# Fitting a minibinder to a bacterial phosphoserine phosphatase

How can a small protein grip a surface that is largely oily but also carries charges? This site on a bacterial phosphoserine phosphatase presents helices rich in leucine and phenylalanine, alongside lysine, arginine and aspartate. A binder has to cover the nonpolar side chains while leaving the charged ones either a partner or access to water.

Target sequence: MLINVYDFDGTIYPGDSSVDFYLYCRNRYPRVKRDVFGALPLLLALIVRKKDLTREKERFYRYLSFVPDAAAEAERFWSGQIALIKAWYLEQKREDDLIISASPEFLLTPVCRELGVRLIASKVDPKTGRYDGKNCHDEEKVRRMKEAYPEVEIDRFYSDSRADTPLAKLAREAFLVKGNDLSSFPR

Starting binder, 68 residues: LEELVERLSRLTGYGQEVRVVLEAIPSDELREAVEDVVRAVEAGDEEAKERTYERFMRIYRRWDRLRQ

Predicted starting complex, target first:
């Protein structure tokens, strides 16, 4: 089975939905900002001591514990943001498209449901920020896709980031997205 | 700020959430301490990594108390 696969942030959505959602939550729940300052030492320990990226991301997403119902907030967030999905994607999307992202699954579920497409993303508990499994990034994207869809092959792959090189190498064609411009993905 | 975001995003694989954490930094003093750690990591200098991280932690703890 041959499908098209897309990254989300910077690719079909301008900017970063995880950042935009944080700002949305911060505007409503001020304690969110204070909790995030505490993530700074662990971010630096990641690069000094080669710590696990998933654990650092769990610390960042701990701010969700100060959001009474983050899944409900994600639904409301997208009601205001879904118009930002890029027109070029809407013109070519297929019902069997796969969106694969490091962003939290609970966050992207509402927009992917509205688009009518499949989603693989980081399994982040909206109540606690804890991860079930690894951050869906880099080689983990490949592992997650093969686990969920072992018979699928990638026809066209779209991403704004060279971090997605492992997936890009598996596609028949791969595209680098910059704004609304597509070029060949350097691989 | 944009340069530091890009560098940390690359070193960590963390993505643009790094921006949010960096924007929470309350002072130039603390930002400079962060930049020193990043430079030590980029240089592969193991002694400098430890020295700059320890200095960063001393500065961070002071600012963390002030924000309480």
């Amino acid at each position: 089975m041959l499908i098209n696969v897309y990254d989300f942030d910077g690719t079909i959505y301008p900017g970063d939905s995880s950042v935009d959602f944080y700002l949305y939550c911060r505007n409503r729940y001020p304690r969110v900002k204070r909790d995030v300052f505490g993530a700074l030492p662990l971010l630096l320990a990641l690069i000094v001591r080669k710590k696990d990226l998933t654990r650092e991301k769990e610390r960042f997403y701990r701010y969700l514990s100060f959001v009474p119902d983050a899944a409900a907030e994600a639904e409301r967030f997208w009601s205001g943001q879904i118009a930002l999905i890029k027109a070029w994607y809407l013109e070519q999307k297929r019902e069997d498209d796969l969106i694969i992202s490091a962003s939290p699954e609970f966050l992207l579920t509402p927009v992917c449901r509205e688009l009518g497409v499949r989603l693989i993303a980081s399994k982040v508990d909206p109540k606690t920020g804890r991860y079930d499994g690894k951050n869906c990034h880099d080689e983990e994207k490949v592992r997650r896709m093969k686990e969920a869809y072992p018979e699928v092959e990638i026809d066209r792959f779209y991403s704004d980031s060279r971090a997605d090189t492992p997936l890009a190498k598996l596609a028949r064609e791969a595209f680098l997205v910059k704004g609304n411009d597509l070029s060949s993905f350097p691989r | 700020l944009e340069e530091l975001v890009e560098r940390l995003s690359r070193l960590t694989g963390y993505g643009q959430e790094v921006r949010v954490v960096l924007e929470a930094i309350p002072s130039d003093e603390l930002r400079e301490a962060v930049e020193d750690v990043v430079r030590a990591v980029e240089a592969g200098d193991e002694e400098a990594k430890e020295r700059t991280y320890e200095r960063f932690m001393r500065i961070y703890r002071r600012w963390d108390r002030l924000r309480q």

All structures and outcomes here are computational predictions, and none comes from an assay. Each trial makes one swap in the incumbent, the best binder so far, and is judged against it.

## Tyrosine 53 to phenylalanine

What happens when this ring loses its hydroxyl?

Predicted binding is about the same, and the starting design remains the incumbent. The hydrogen bond to the backbone of target Pro41 disappears, but the ring still lies against target Leu44, Ala45 and Val48 and adds Arg49. Packing may matter more here than the bond.

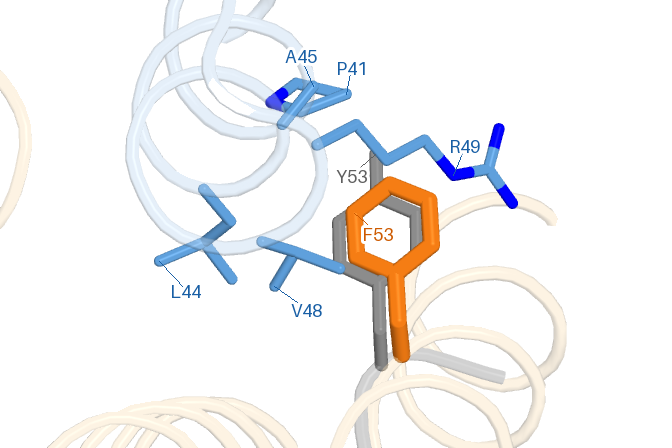
Tyrosine 53 to phenylalanine, with the old side chain gray, the new one orange, and target Pro41, Leu44, Ala45, Val48 and Arg49 blue. These views use one predicted model apiece and draw its polar contacts as dashes; the discussion ignores those that don't recur across predictions.

## Glutamate 50 to lysine

How does reversing this charge fare?

It performs similarly in silico and is not kept. Glutamate forms a salt bridge with target Arg49, whereas lysine finds no lasting partner. The bridge may be worth little, although packing also shifts elsewhere.

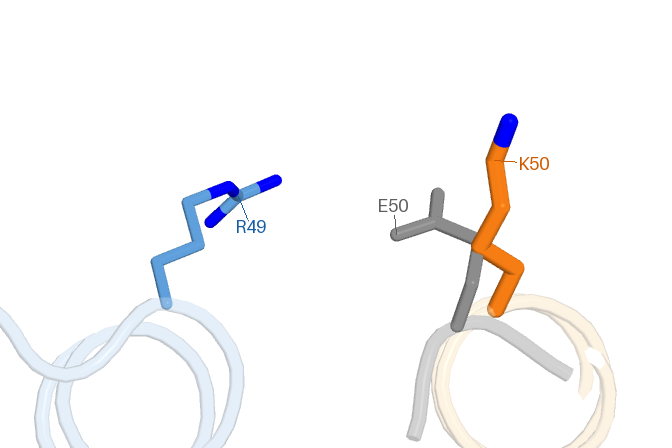
Glutamate 50 to lysine, with target Arg49.

## Glutamine 16 to lysine

What does a positive charge do here?

Predicted binding hardly moves, so glutamine stays. Both side chains rest against target Asp16, and lysine forms no salt bridge despite the opposite charges.

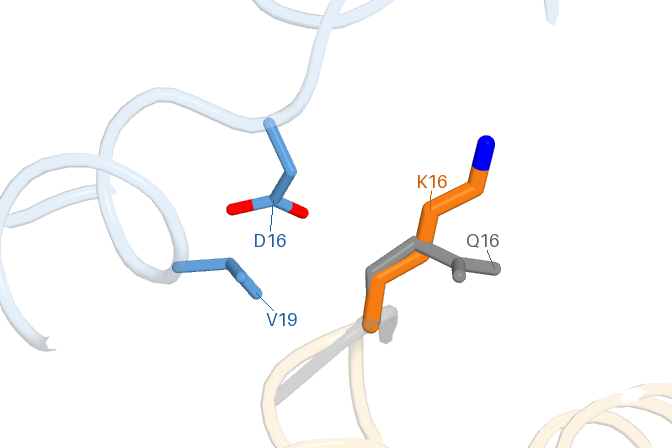
Glutamine 16 to lysine, with target Asp16 and Val19.

## Valine 41 to alanine

What follows from trimming this third-helix residue?

The swap is expected to neither help nor hurt, and is set aside. Alanine keeps target Ile47 but loses Val48. Binder Lys49 now meets that valine and hydrogen-bonds to the backbone of target Ile47, which may compensate.

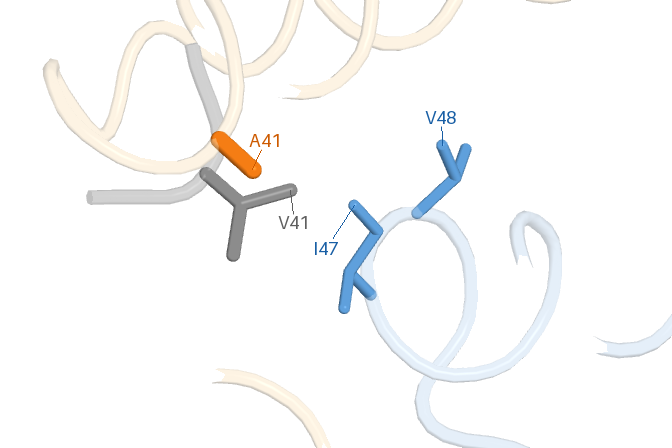
Valine 41 to alanine, with target Ile47 and Val48.

## Leucine 11 to isoleucine

Does the position of the branch matter?

Predicted stability is essentially unchanged, and leucine remains. Either isomer touches target Ile47, suggesting that this contact accepts both nonpolar shapes.

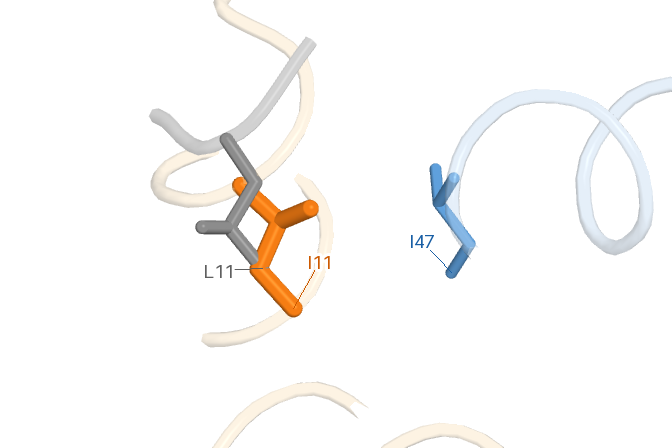
Leucine 11 to isoleucine, with target Ile47.

## Lysine 49 to alanine

What if this long, charged side chain becomes a methyl group?

The design roughly ties in silico and is not adopted. Lysine only grazes target Val48, while alanine settles against it. Elsewhere, binder Tyr14 loses its backbone hydrogen bond to target Lys57, perhaps offsetting any gain.

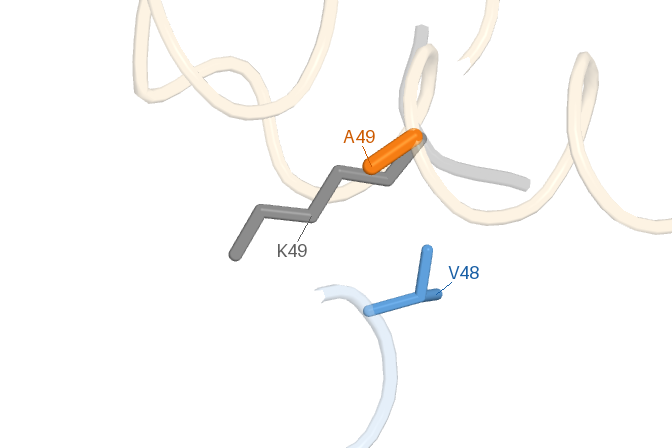
Lysine 49 to alanine, with target Val48.

## Isoleucine 25 to valine

How does a shorter residue fare in this loop?

Predicted binding is comparable, so isoleucine stays. It lies against target Leu40, whereas valine only brushes Leu40 and Phe37. Binder Leu30 also covers both, which may make the loss tolerable.

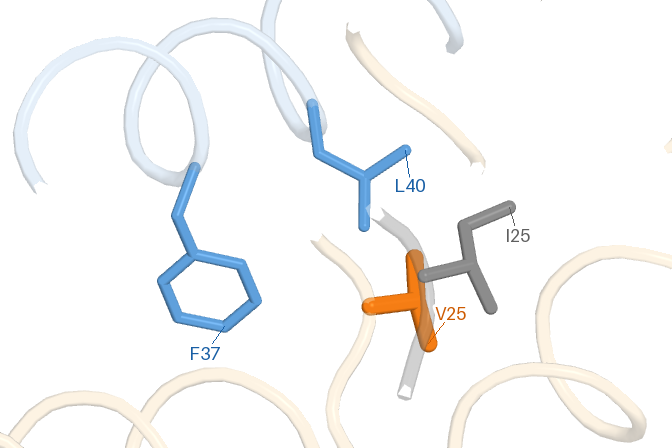
Isoleucine 25 to valine, with target Phe37 and Leu40.

## Valine 18 to leucine

What does extra bulk do in the second helix?

It makes little difference in silico, and valine is retained. Both residues contact target Leu43. Other contacts come and go, including the loss of binder Leu11's hold on target Ile47, with no evident net benefit.

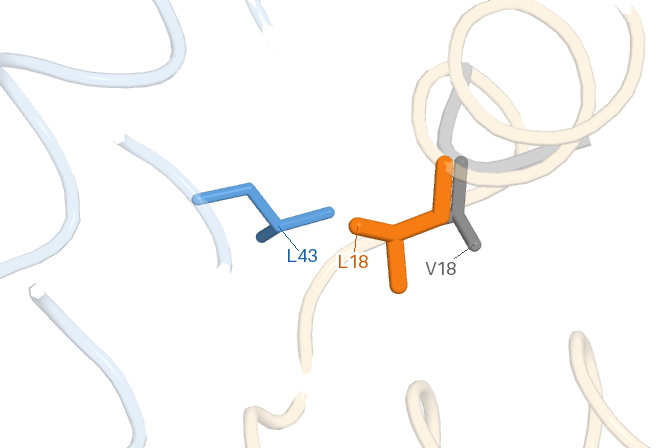
Valine 18 to leucine, with target Leu43.

## Tyrosine 14 to phenylalanine

What happens when this loop residue loses its hydroxyl?

The swap is predicted to stabilize the complex, and the design becomes the incumbent. Both rings contact target Leu43, Leu53, Glu56, Lys57 and Phe60, and the backbone hydrogen bond to Lys57 persists, so the contacts do not explain the gain. Possibly phenylalanine avoids the cost of drawing a hydroxyl out of water into largely nonpolar surroundings.

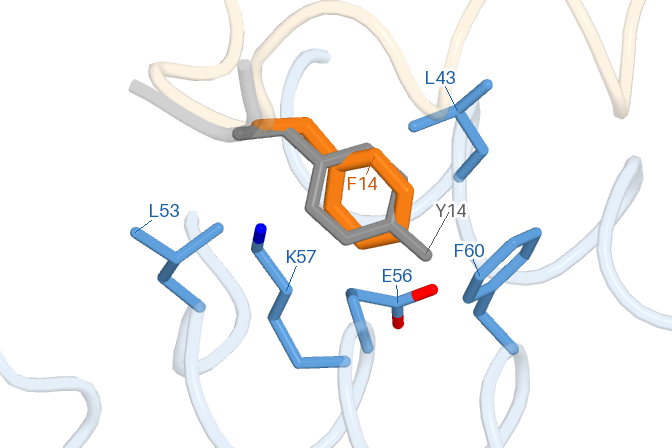
Tyrosine 14 to phenylalanine, with target Leu43, Leu53, Glu56, Lys57 and Phe60.

## Valine 18 to alanine

What does less bulk do at this position?

Predicted binding stays level, and the swap is dropped. Alanine scarcely reaches target Leu43, which valine contacts. Since leucine is also neutral, exact size seems unimportant here.

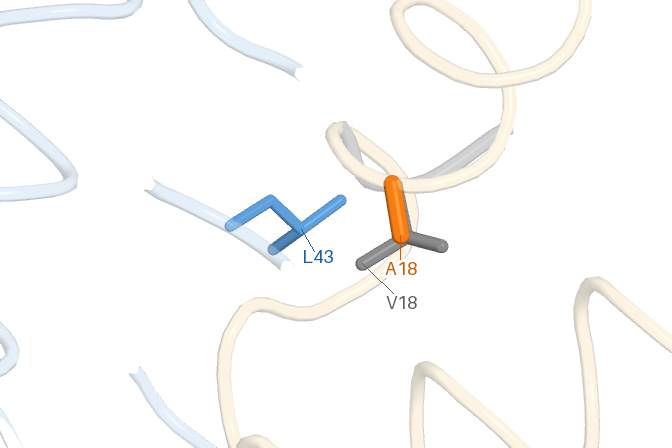
Valine 18 to alanine, with target Leu43.

## Leucine 8 to isoleucine

How does reshaping this first-helix residue turn out?

The result is about even in silico, so leucine stays. The contact moves from target Leu44 to Leu43, apparently an equal trade between nonpolar neighbours.

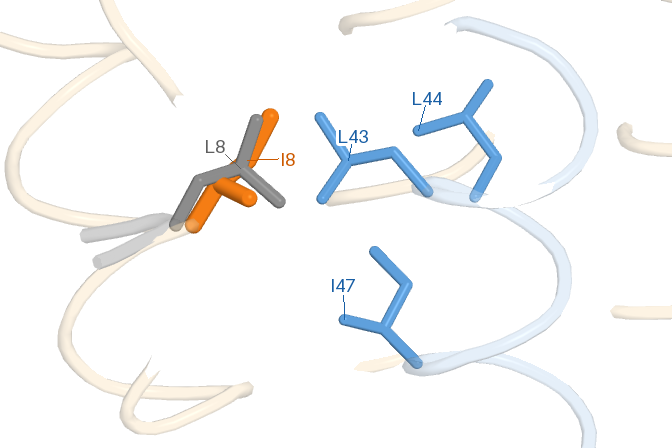
Leucine 8 to isoleucine, with target Leu43, Leu44 and Ile47.

## Tryptophan 63 to tyrosine

What does a smaller aromatic residue change?

Expected binding is much the same, and tryptophan remains. Tyrosine sits against target Phe37, which tryptophan only skims. Several binder residues already reach that ring, so another may add little.

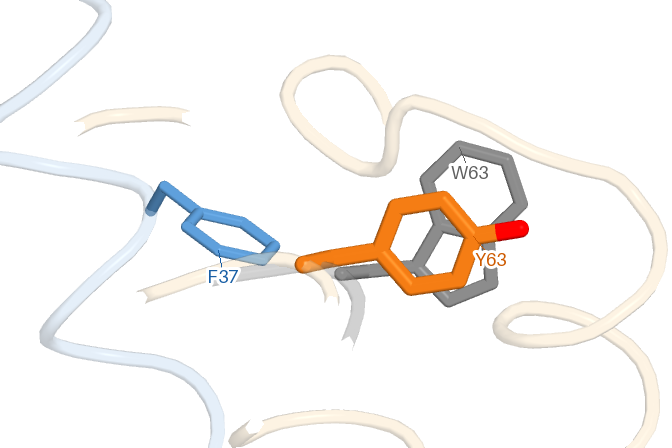
Tryptophan 63 to tyrosine, with target Phe37.

## Valine 41 to alanine, with binder Phe14

How does this swap fare on the current incumbent?

It is again neutral in silico and is not kept. Both residues touch target Ile47, and binder Lys49 again picks up target Val48, possibly making up for the lost bulk.

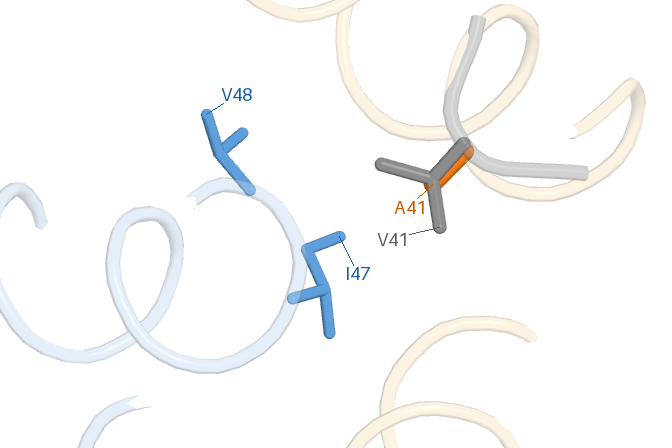
Valine 41 to alanine, with target Ile47 and Val48.

## Valine 34 to arginine

What does a long, charged side chain do here?

The design is predicted to bind more weakly, so valine stays. Valine lies against target Leu40 and Leu44. Arginine retains only Leu44, and binder Leu11 also loses target Ile47. A likely reason is that a charged group needing water or a polar partner fits poorly against two leucines.

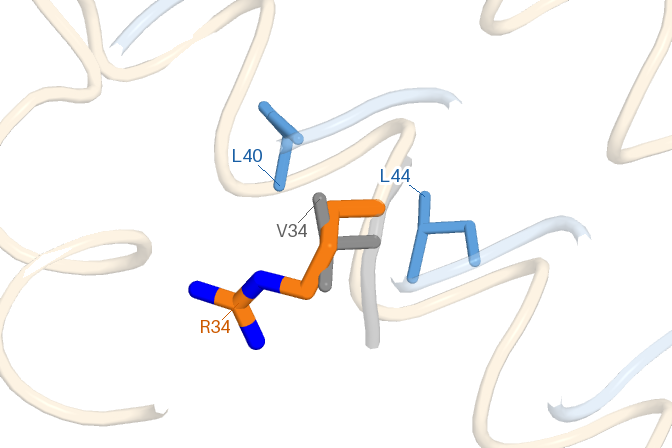
Valine 34 to arginine, with target Leu40 and Leu44.

## Valine 20 to methionine

How does a longer, flexible side chain fare?

It outperforms the incumbent in silico and is carried forward with Phe14. Valine contacts target Val19, Tyr22 and Phe60, whereas methionine lies against target Arg26 in a shifted pose. Binder Leu8 gains target Ile47, while binder Thr12 loses target Leu43 and Leu46, among other changes. The benefit may come from this wider resettling rather than any single contact.

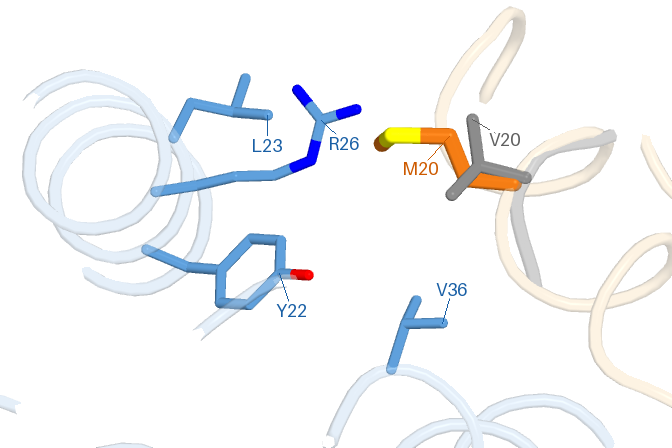
Valine 20 to methionine, with the old binder laid onto the new pose beside target Tyr22, Leu23, Arg26 and Val36.

## Valine 21 to alanine

What follows from trimming the neighbouring residue?

Predicted binding is little altered, and valine is kept. It nestles against target Ala39, Leu40 and Leu43, while alanine makes only glancing contacts. Binder Thr12 and Val18 now reach target Leu43, which may cover the loss.

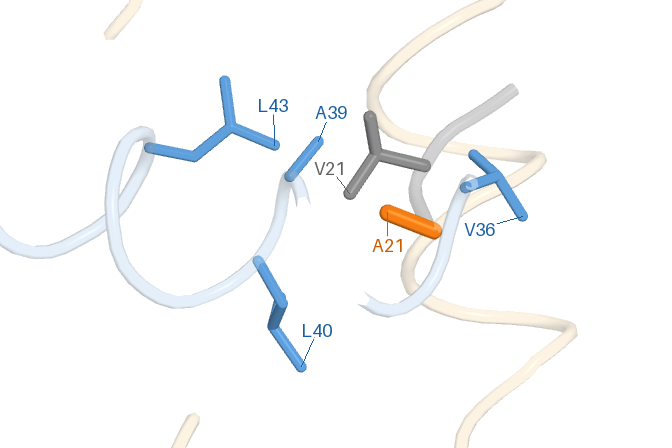
Valine 21 to alanine, with target Val36, Ala39, Leu40 and Leu43.

## Glutamine 16 to alanine

What if this polar side chain is cut back?

Predicted binding is stronger, making this design the incumbent. Glutamine has no lasting target contact by now, and alanine only brushes target Asp16, Ser18, Val19 and Tyr61. However, binder Phe14 regains target Leu53, Lys57 and Phe60. A small, helix-favoring residue may let the nearby loop settle, which would fit the earlier lack of gain from the long lysine.

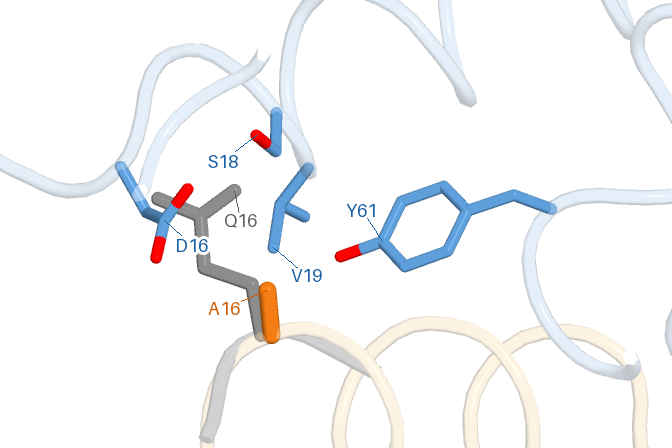
Glutamine 16 to alanine, with the old binder laid onto the new pose beside target Asp16, Ser18, Val19 and Tyr61.

## The resulting design

The overall best combines tyrosine 14 to phenylalanine, valine 20 to methionine and glutamine 16 to alanine. It outperforms the starting design in silico by a wide margin, and its interface is modelled with confidence.

Final sequence: LEELVERLSRLTGFGAEVRMVLEAIPSDELREAVEDVVRAVEAGDEEAKERTYERFMRIYRRWDRLRQ

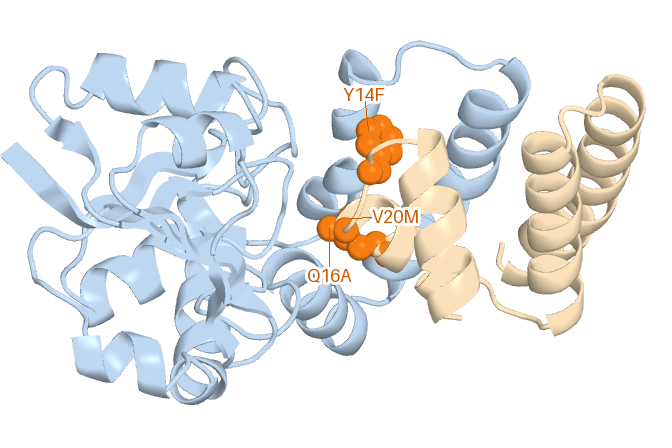
The whole final complex, with the target pale blue, the binder pale orange and the side chains that differ from the start as orange spheres.

## What does this target want from a binder?

The predictions favor broad nonpolar cover of the target helix from Phe37 to Val48. Binder Val21, Leu30, Val34, Tyr53, Phe56 and Tyr60 supply much of it through aliphatic and aromatic side chains. Conservative swaps tried along this face change little.

They also favor phenylalanine at binder position 14, against target Leu53, Lys57 and Phe60, a small alanine at 16, and a flexible methionine at 20, which ends up against target Val19, Tyr22, Phe60 and Tyr61. In the final model, binder Glu17 and Glu23 form salt bridges with target Lys57 and Arg26 respectively, though no trial tests either.

The predictions argue against arginine at binder position 34, where a compact nonpolar residue appears to suit the target's leucines. They also show no reward for lysine at binder positions 16 or 50. Because a contact gained or lost often leaves predicted binding unchanged, each swap is best read together with how the rest of the interface responds.